Our target was a head-tail connector protein from Halomonas, or possibly one domain of it; proteins of this family help join a phage's head to its tail. All structures and all changes in binding here came from a structure prediction model; nothing was measured at the bench.

The target's sequence: MLDLEIIKQQCRIEPDESDEDQLLETYSNAARRYVENYTDRSLFETPEAALLSGAESPLVLDDDITTAMLVYIAYRFEDRQGEKPLPPAVNEILWPYRRLGV

The binder was an antibody Fv, its heavy and light variable domains called HC and LC, each numbered straight through from its first residue. The starting design: VH: EVQLQQSGAELVKPGASVKLSCTASGFTFTDYFMHWVKQRPEQGLEWIGRINPEFGATKYDPKFQGKATITADTSSNSAYLQLSSLTSEDTAVYYCSRESDFDFLNYWGQGTLVTVSA VL: DIQMTQSPSSLSASLGGKVTITCKASQDIISLLAWYQHKPGKGPRLLIHYASILQPGIPSRFSGSGSGRDYSFSISNLEPEDIATYYCLQSASGETFGGGTKLEIK

Structure prediction before any mutation:
């Protein structure tokens, strides 16, 4: 969903360094799941994909959601065992995107 | 410390309903999904569903649609599992569980035994 | 709905040995898979999350690997405390447990 290059920029990894690529992809997948669970909405990369899905309350990736996901990924990358709580900024960004009225 | 205190064992008749409780402490109740899991004797674990206590939103395994109803009460920091139209197949231990910060089930209650007997 | 096929359903091994348990998903679960230990009278204990990451306090003789649809879990240097039933859990879409593997040590 997110390009690996922007993930590496967030994590301060050189673009040609590939040692952590699989782990970063796993964290990217976890970030998408977190957004979908927190908002109770299905997340899509484009408005076209959202329309074709038939989802009731689709969510289209934008700069805010991207920022929340990158914060999530960078946090997981630095604290792999989860010894510290998730940064509050993740939920603060996602709060307005929640599926209301359910 | 995170604690999930479940209600006591239930002995119920077929066709009745039962409501199990799970009271949380040691964390902000509305920040985490609460899950319910069924464990039948000599059988495996089955995920029933979850609730987001902040919004009341639920998701169920299709096998439990119409059987289980999950609710939460933020004033008492409690999640509930209601099982309807009980049969012998509903005899099981039922666990509540809270997700970790990594979205995996890491904190568990002690379980509640429900016995359905004619 | 995602189906999880866990193999074997039971397993017997010697102290100090090694065992491997597998889970196969009906579709790609993108490494959103956990492994649990379950002993009678207690709630399940999370051992591994994201397919391969050990929980804090879990001995390194436990390990996990895999991607896509195919995942495996191993215990090396088996100890008596490892007698339990082990489960995988997918979290990519809803939650689905594997059927479990009952481990006995002879």
């Amino acid at each position: 969903m997110l390009d690996l290059e922007i993930i590496k920029q967030q994590c301060r990894i050189e673009p040609d360094e590939s040692d952590e690529d699989q782990l970063l992809e796993t964290y990217s997948n976890a970030a998408r799941r977190y957004v979908e669970n927190y908002t109770d909405r299905s997340l899509f990369e484009t408005p076209e994909a959202a329309l074709l899905s038939g989802a009731e309350s689709p969510l289209v990736l934008d700069d805010d959601i991207t920022t929340a996901m990158l914060v999530y990924i960078a946090y997981r990358f630095e604290d792999r065992q989860g010894e510290k709580p998730l940064p509050p900024a993740v939920n603060e960004i996602l709060w307005p995107y929640r599926r209301l009225g359910v | 410390e995170v604690q999930l205190q479940q209600s006591g064992a239930e002995l119920v008749k077929p066709g009745a309903s039962v409501k199990l409780s799970c009271t949380a402490s040691g964390f902000t109740f509305t920040d985490y999904f609460m899950h319910w899991v069924k464990q039948r004797p000599e059988q495996g674990l089955e995920w029933i569903g979850r609730i987001n206590p902040e919004f009341g939103a639920t998701k169920y395994d299709p096998k439990f649609q119409g059987k289980a109803t999950i609710t939460a009460d933020t004033s008492s920091n409690s999640a509930y599992l209601q099982l309807s139209s009980l049969t012998s197949e509903d005899t099981a231990v039922y666990y509540c569980s809270r997700e970790s910060d990594f979205d995996f089930l890491n904190y568990w209650g002690q379980g509640t035994l429900v016995t359905v007997s004619a | 709905d995602i189906q999880m096929t866990q193999s074997p359903s039971s397993l017997s091994a010697s102290l100090g040995g090694k065992v491997t348990i597998t889970c196969k998903a009906s579709q790609d679960i993108i490494s959103l898979l956990a492994w649990y230990q379950h002993k009678p009278g207690k709630g399940p204990r999370l051992l591994i999350h994201y397919a391969s990451i050990l929980q804090p306090g879990i001995p390194s003789r436990f390990s996990g690997s895999g991607s896509g649809r195919d995942y495996s879990f191993s215990i090396s240097n088996l100890e008596p405390e490892d007698i339990a039933t082990y489960y995988c859990l997918q979290s990519a879409s809803g939650e689905t447990f594997g059927g479990g593997t009952k481990l006995e040590i002879k």

It was modelled against a largely helical face of the target. From HC, Phe33 packed on the target's Asn37, Arg50 hydrogen-bonded to that same Asn37, and Glu54 and Phe55 lay against Trp95 and Arg98. In the third heavy loop, Glu99 and Asp103 formed salt bridges with the target's Arg33, while Phe102 covered a patch around Arg76 and Gly82. From LC, Tyr50 packed on Thr26, Tyr27 and Ala30, and Glu95 made another salt bridge with Arg33. This design was our first reference.

Trial 1 was the mutation LC Ser31→Leu, in the first light loop. Predicted binding to the target was likely far worse than the reference's. Serine had only brushed the target's Gln22 and Thr26; with leucine, the model no longer settled on a reliable placement. Leucine's greater bulk may have been hard to fit, though the contacts cannot confirm it.

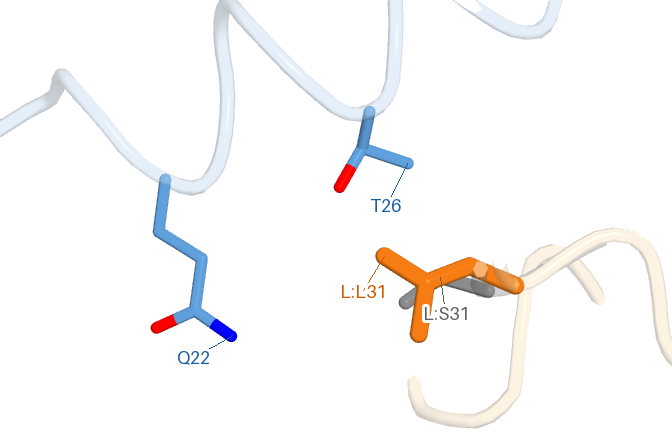
LC Ser31→Leu near the target's Gln22 and Thr26, with the old side chain in gray, the new one in orange and the target's residues in blue. The close-ups each come from a single predicted structure, whose polar contacts are dashed; the text goes by what most predictions agree on, which may be fewer bonds.

Trial 2 paired LC His49→Leu, in the framework, with LC Ile53→Asn, in the second light loop. The pair was predicted to bind about as well as the reference, which stayed. His49 had touched the target's Arg80 only lightly, and Leu49 held nothing steadily. Ile53 had packed on Tyr27, where Asn53 made only slight contact. Perhaps neither original side chain contributed much.

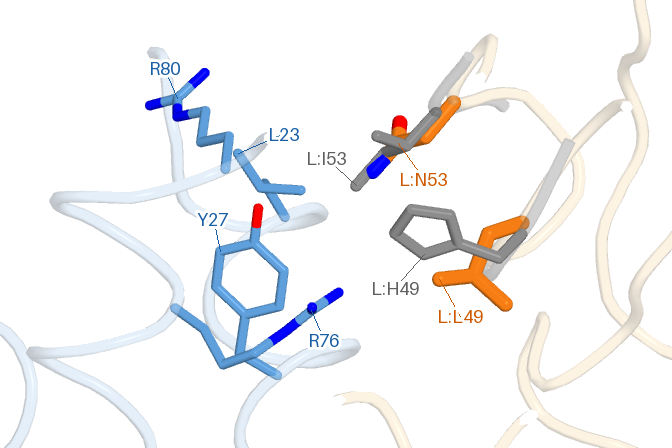
LC His49→Leu and LC Ile53→Asn, shown with the target's Leu23, Tyr27, Arg76 and Arg80.

Trial 3 was LC Ile30→Glu, in the first light loop. With the reference as baseline, this mutation was predicted to raise affinity, and it became the new reference. Glu30 still packed on the target's Asn29, as isoleucine had. LC Leu32 now reached Asn29 too, and HC Phe55 reached Tyr38. An acid near the target's positive Arg32 probably suited the site better than a greasy side chain.

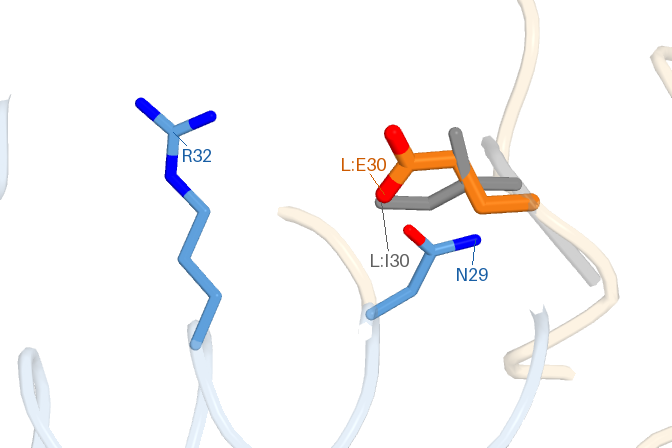
LC Ile30→Glu beside the target's Asn29 and Arg32.

Trial 4 joined HC Ser100→Gly, in the third heavy loop, to LC Tyr50→His, in the second light loop. Predicted engagement was comparable to the reference, which was kept. HC residue 100 had no steady contact before or after. His50 still packed on the target's Thr26 and Tyr27 but gave up Ala30 and Arg76. Histidine, also an aromatic ring, may have preserved enough of tyrosine's packing.

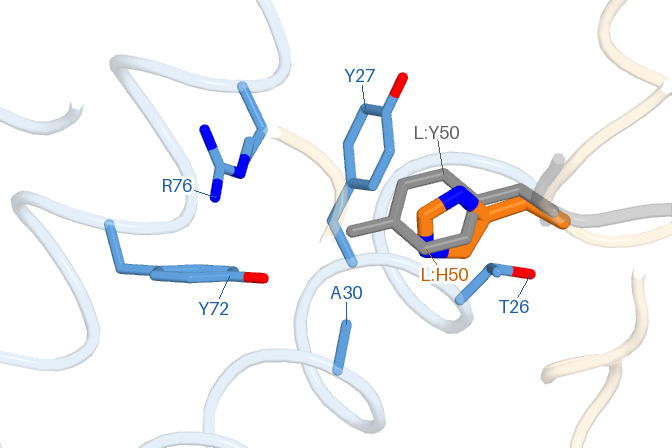
LC Tyr50→His with the target's Thr26, Tyr27, Ala30, Tyr72 and Arg76.

Trial 5 combined HC Asp103→Gly, in the third heavy loop, with LC Ser31→Gly. Predicted binding was likely equal to the reference's, and the reference stood. Asp103 had formed salt bridges with the target's Arg33 and Arg76 and a hydrogen bond to Tyr72; Gly103 held nothing steadily. Gly31 still just touched Thr26. HC Glu99 and LC Glu95 may have supplied enough negative charge around Arg33 without Asp103.

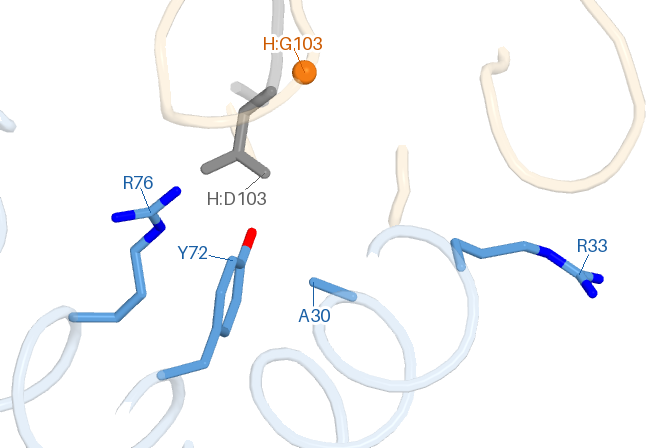
HC Asp103→Gly near the target's Ala30, Arg33, Tyr72 and Arg76.

Trial 6 brought together LC Leu32→Ile and LC Tyr50→Leu, from the first and second light loops. The pair was predicted to bind just like the reference, so nothing carried forward. Ile32 kept the target's Asn29 and Arg33 but not Ala30. Leu50 kept Thr26, Tyr27 and Ala30 while losing Arg76. The likely reason is that both replacements were still greasy enough to pack.

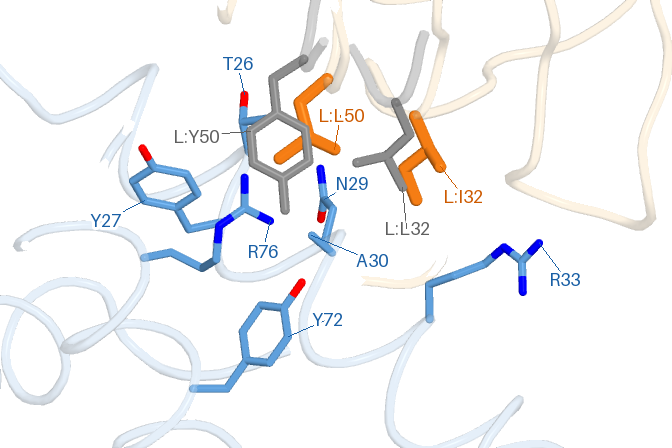
LC Leu32→Ile and LC Tyr50→Leu over the target's Thr26, Tyr27, Asn29, Ala30, Arg33, Tyr72 and Arg76.

Trial 7 set HC Phe33→Asp, in the first heavy loop, alongside LC Ile53→Val. The pair was predicted to lower affinity by a large margin, and the reference remained. Phe33 had packed on the target's Asn37, and Ile53 had lightly touched Leu23, Tyr27 and Arg80. Afterwards the model offered no dependable placement. Swapping a large aromatic ring for a small charged group is a plausible cause, but the pair was not separated.

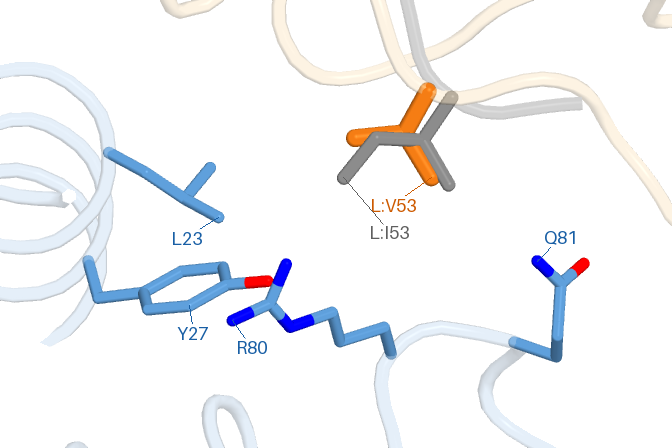
LC Ile53→Val and the target's Leu23, Tyr27, Arg80 and Gln81.

Trial 8 coupled HC Asp103→Val with LC His49→Asp. Predicted binding was likely level with the reference's, which we retained. Val103 lost the bonds to the target's Arg33, Arg76 and Tyr72 but packed on Gly82. Asp49 lost His49's hydrogen bond to the backbone of Arg80. As with glycine at 103, the remaining acids near Arg33 may have covered the missing charge.

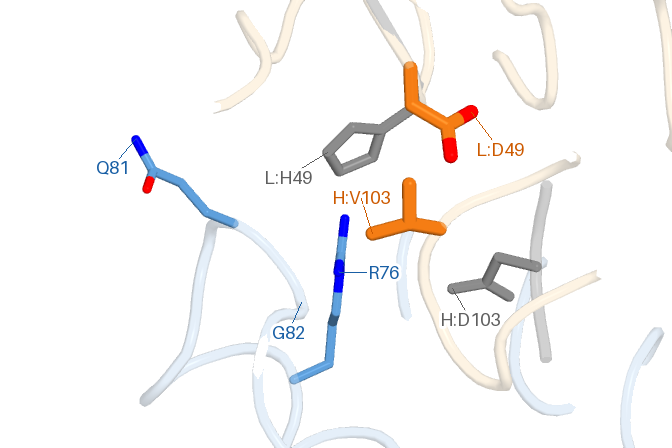
HC Asp103→Val and LC His49→Asp near the target's Arg76, Gln81 and Gly82, with the previous binder laid onto the new pose.

Trial 9 was LC Tyr50→Asn, on its own. Predicted engagement was greatly reduced relative to the reference, which stayed. Tyr50 had packed on the target's Thr26, Tyr27, Ala30 and Arg76, and hydrogen-bonded to Arg76. With Asn50 no trustworthy pose emerged. Asparagine is small and polar, so it probably could not replace the packing that histidine and leucine had partly kept.

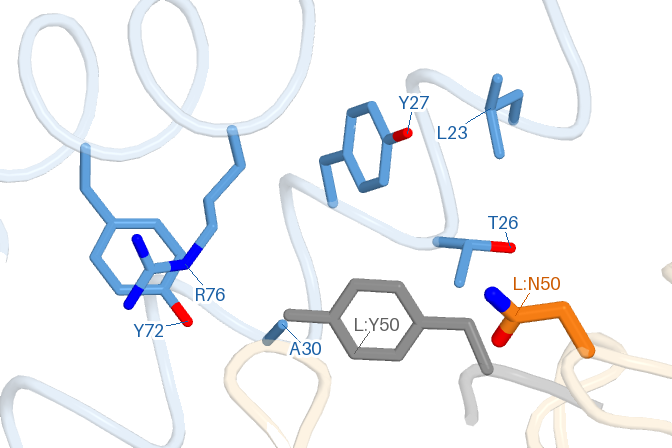
LC Tyr50→Asn with the target's Leu23, Thr26, Tyr27, Ala30, Tyr72 and Arg76.

Trial 10 matched HC Arg50→Lys, in the second heavy loop, with LC Leu54→Ile. The pair was predicted to bind the target more loosely, and the reference held. Arg50 had packed on and hydrogen-bonded to the target's Asn37; Lys50 lost both and sat near Arg33. Ile54 gained a backbone hydrogen bond to Gln81. Two positive charges close together, Lys50 and Arg33, may explain the loss.

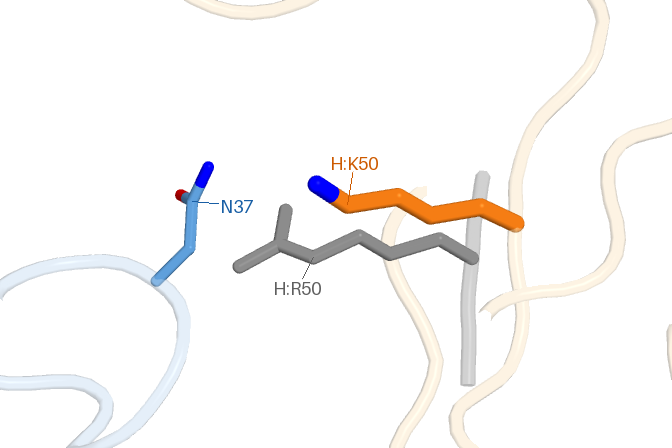
HC Arg50→Lys at the target's Asn37.

Trial 11 put HC Asp101→Asn, in the third heavy loop, together with LC Ile53→Tyr. The pair was predicted to raise affinity, and both mutations entered the reference. Asn101 kept the backbone hydrogen bond to the target's Arg76 and added side-chain hydrogen bonds to the backbone of Gly82 and Lys84. Tyr53 packed on Leu23. Asparagine's uncharged polar group and tyrosine's larger ring may both have helped; their shares are unknown.

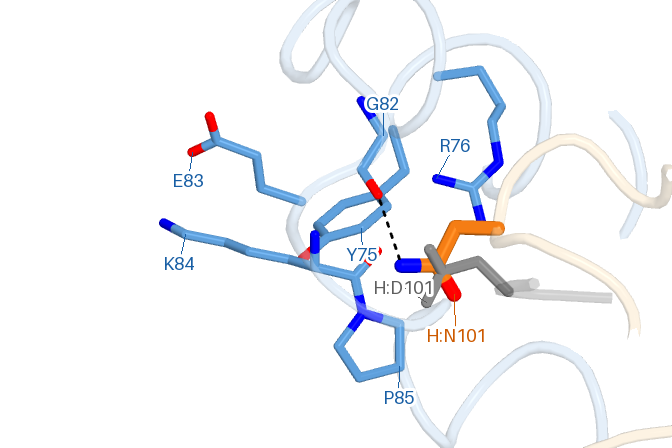
HC Asp101→Asn beside the target's Tyr75, Arg76, Gly82, Glu83, Lys84 and Pro85.

Trial 12 tried HC Asn52→Glu, in the second heavy loop, with HC Phe102→Tyr, in the third. Predicted binding was likely worse than the reference's, so neither was kept. Glu52 lost Asn52's light touch on the target's Tyr38. Tyr102 left the patch of Arg76, Arg80, Gln81 and Gly82, packing on Tyr34 and making a backbone hydrogen bond to Arg33. The contacts do not show which mutation did the harm.

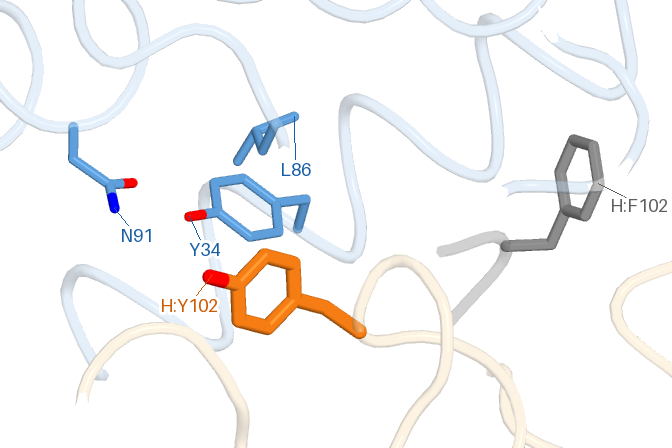
HC Phe102→Tyr near the target's Tyr34, Leu86 and Asn91, with the previous binder laid onto the new pose.

Trial 13 changed two neighbors in the second heavy loop, HC Glu54→Val and HC Phe55→Leu. Predicted engagement was far weaker than the reference's, which survived. Val54 still packed on the target's Trp95 but lost its packing and hydrogen bond at Tyr38. Leu55 kept Arg98 and lost Tyr38. Losing a polar partner and an aromatic ring together probably weakened the hold on Tyr38.

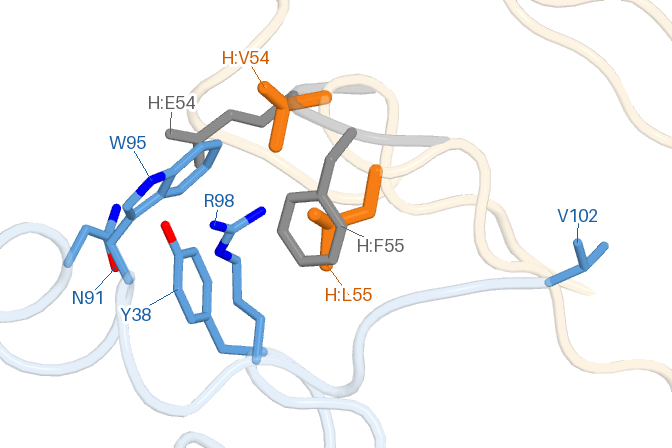
HC Glu54→Val and HC Phe55→Leu around the target's Tyr38, Asn91, Trp95, Arg98 and Val102.

Trial 14 joined HC Asn101→Arg to HC Asp103→Tyr, both in the third heavy loop. The pair was predicted to bind far more loosely, and the reference did not move. Arg101 gave up the target's Arg76, Gly82 and Lys84 for Tyr72 and Leu86. Tyr103 packed on Ala30 and Arg33. Arginine's bulk and positive charge, in a region containing Arg76, may have displaced the loop.

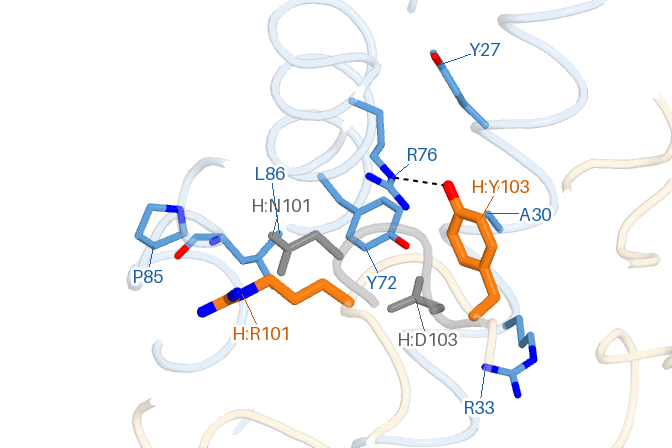
HC Asn101→Arg and HC Asp103→Tyr near the target's Tyr27, Ala30, Arg33, Tyr72, Arg76, Pro85 and Leu86.

Trial 15 was HC Arg50→Gly alone. Against the reference it was predicted to lower affinity severely, so Arg50 stayed. Arg50 had packed on and hydrogen-bonded to the target's Asn37; with Gly50 the model found no convincing pose. Glycine has no side chain to make either contact, the likeliest reason.

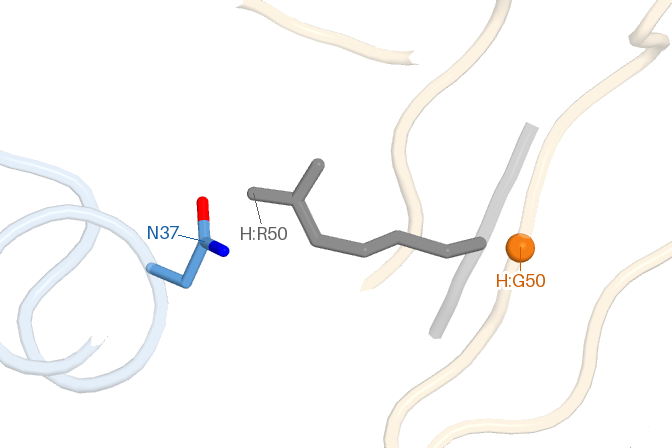
HC Arg50→Gly at the target's Asn37.

Trial 16 paired HC Phe33→Val with LC Glu30→Asn. Predicted binding was likely far worse than the reference's, which was unchanged. Val33 lost the steady packing on the target's Asn37. Asn30 still packed on Asn29 but lost a backbone hydrogen bond there and the salt bridge with Arg32. A smaller side chain and a missing charge may each have cost something.

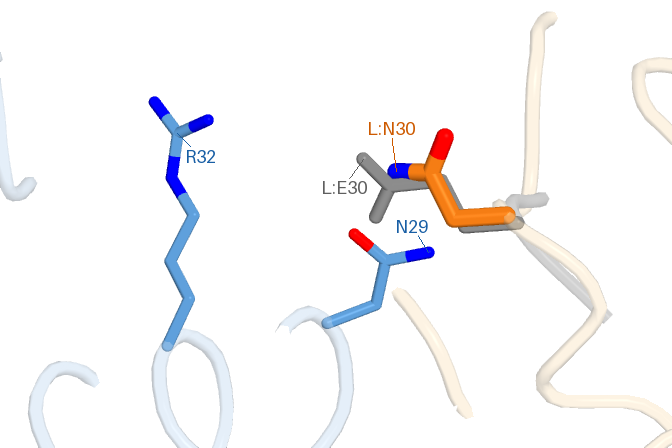
LC Glu30→Asn beside the target's Asn29 and Arg32.

Trial 17 combined HC Phe55→Tyr with HC Phe102→Tyr. The pair was predicted to bind more tightly, and both became part of the reference. Tyr55 hydrogen-bonded to the backbone of the target's Tyr38 and packed on Trp95, Arg98 and Val102. Tyr102 only grazed Arg76. Tyr55, adding a polar hydroxyl to an aromatic ring, is the likelier contributor, though the pair was not split.

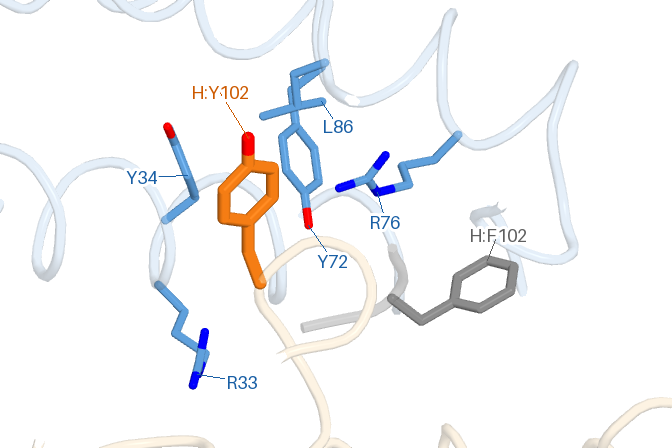
HC Phe102→Tyr near the target's Arg33, Tyr34, Tyr72, Arg76 and Leu86, with the previous binder laid onto the new pose.

Trial 18 matched HC Tyr55→Asn with LC Glu30→Tyr. Predicted engagement was far below the reference's, and both were dropped. Asn55 barely met the target's Val102, losing Tyr38, Trp95 and Arg98. Tyr30 packed on Asn29 without the salt bridge to Arg32. Losing the ring at 55 and the charge at 30 would fit the result.

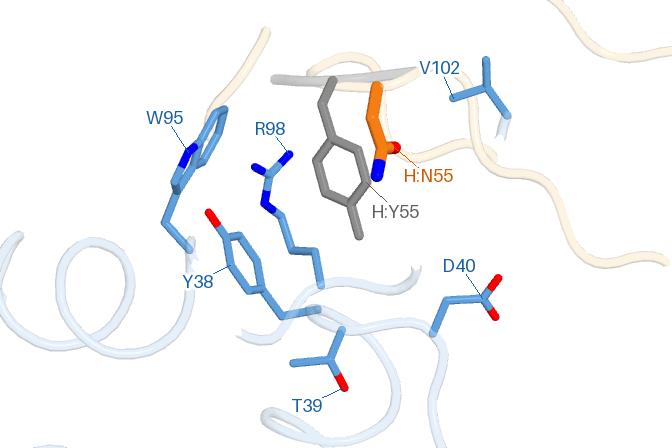
HC Tyr55→Asn with the target's Tyr38, Thr39, Asp40, Trp95, Arg98 and Val102.

That left the design from trial 17 as the overall best, predicted to bind far better than the start. It carried HC Phe55→Tyr, Asp101→Asn and Phe102→Tyr, with LC Ile30→Glu and Ile53→Tyr.

The final design: VH: EVQLQQSGAELVKPGASVKLSCTASGFTFTDYFMHWVKQRPEQGLEWIGRINPEYGATKYDPKFQGKATITADTSSNSAYLQLSSLTSEDTAVYYCSRESNYDFLNYWGQGTLVTVSA VL: DIQMTQSPSSLSASLGGKVTITCKASQDIESLLAWYQHKPGKGPRLLIHYASYLQPGIPSRFSGSGSGRDYSFSISNLEPEDIATYYCLQSASGETFGGGTKLEIK

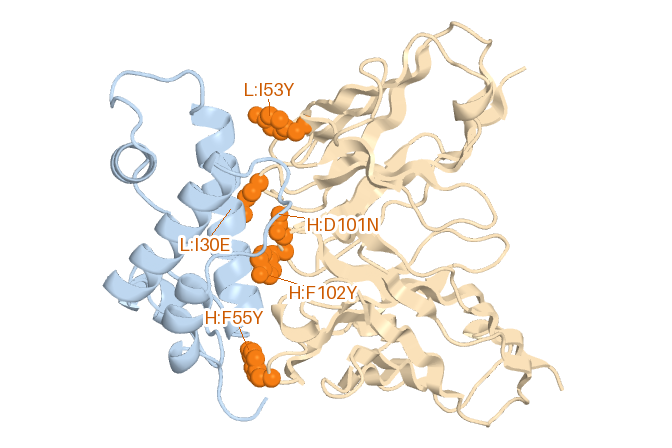
The whole final complex, target in pale blue and binder in pale orange, with the side chains that differ from the start as orange spheres.

So what did this target seem to want? The predictions favored arginine at HC 50, against the target's Asn37: glycine alone failed badly, and lysine fared worse in a pair. They favored an acid at LC 30, near Arg32, and a ring or a greasy side chain at LC 50, where asparagine alone failed badly. Leucine at LC 31 was best avoided.

Other lessons came from paired mutations and stay tentative. HC 33 appeared to need its large aromatic ring, and HC 55 a ring too, preferably tyrosine. Glutamate at HC 54 looked worth keeping for Tyr38. Asparagine suited HC 101, where arginine looked risky. Tyrosine was promising at LC 53, though asparagine was tolerated there. HC 103 accepted glycine or valine, so its acid seemed dispensable while HC Glu99 and LC Glu95 still held Arg33. Tyrosine at HC 102 appeared in both a weaker and a stronger pair, so its own effect remained open.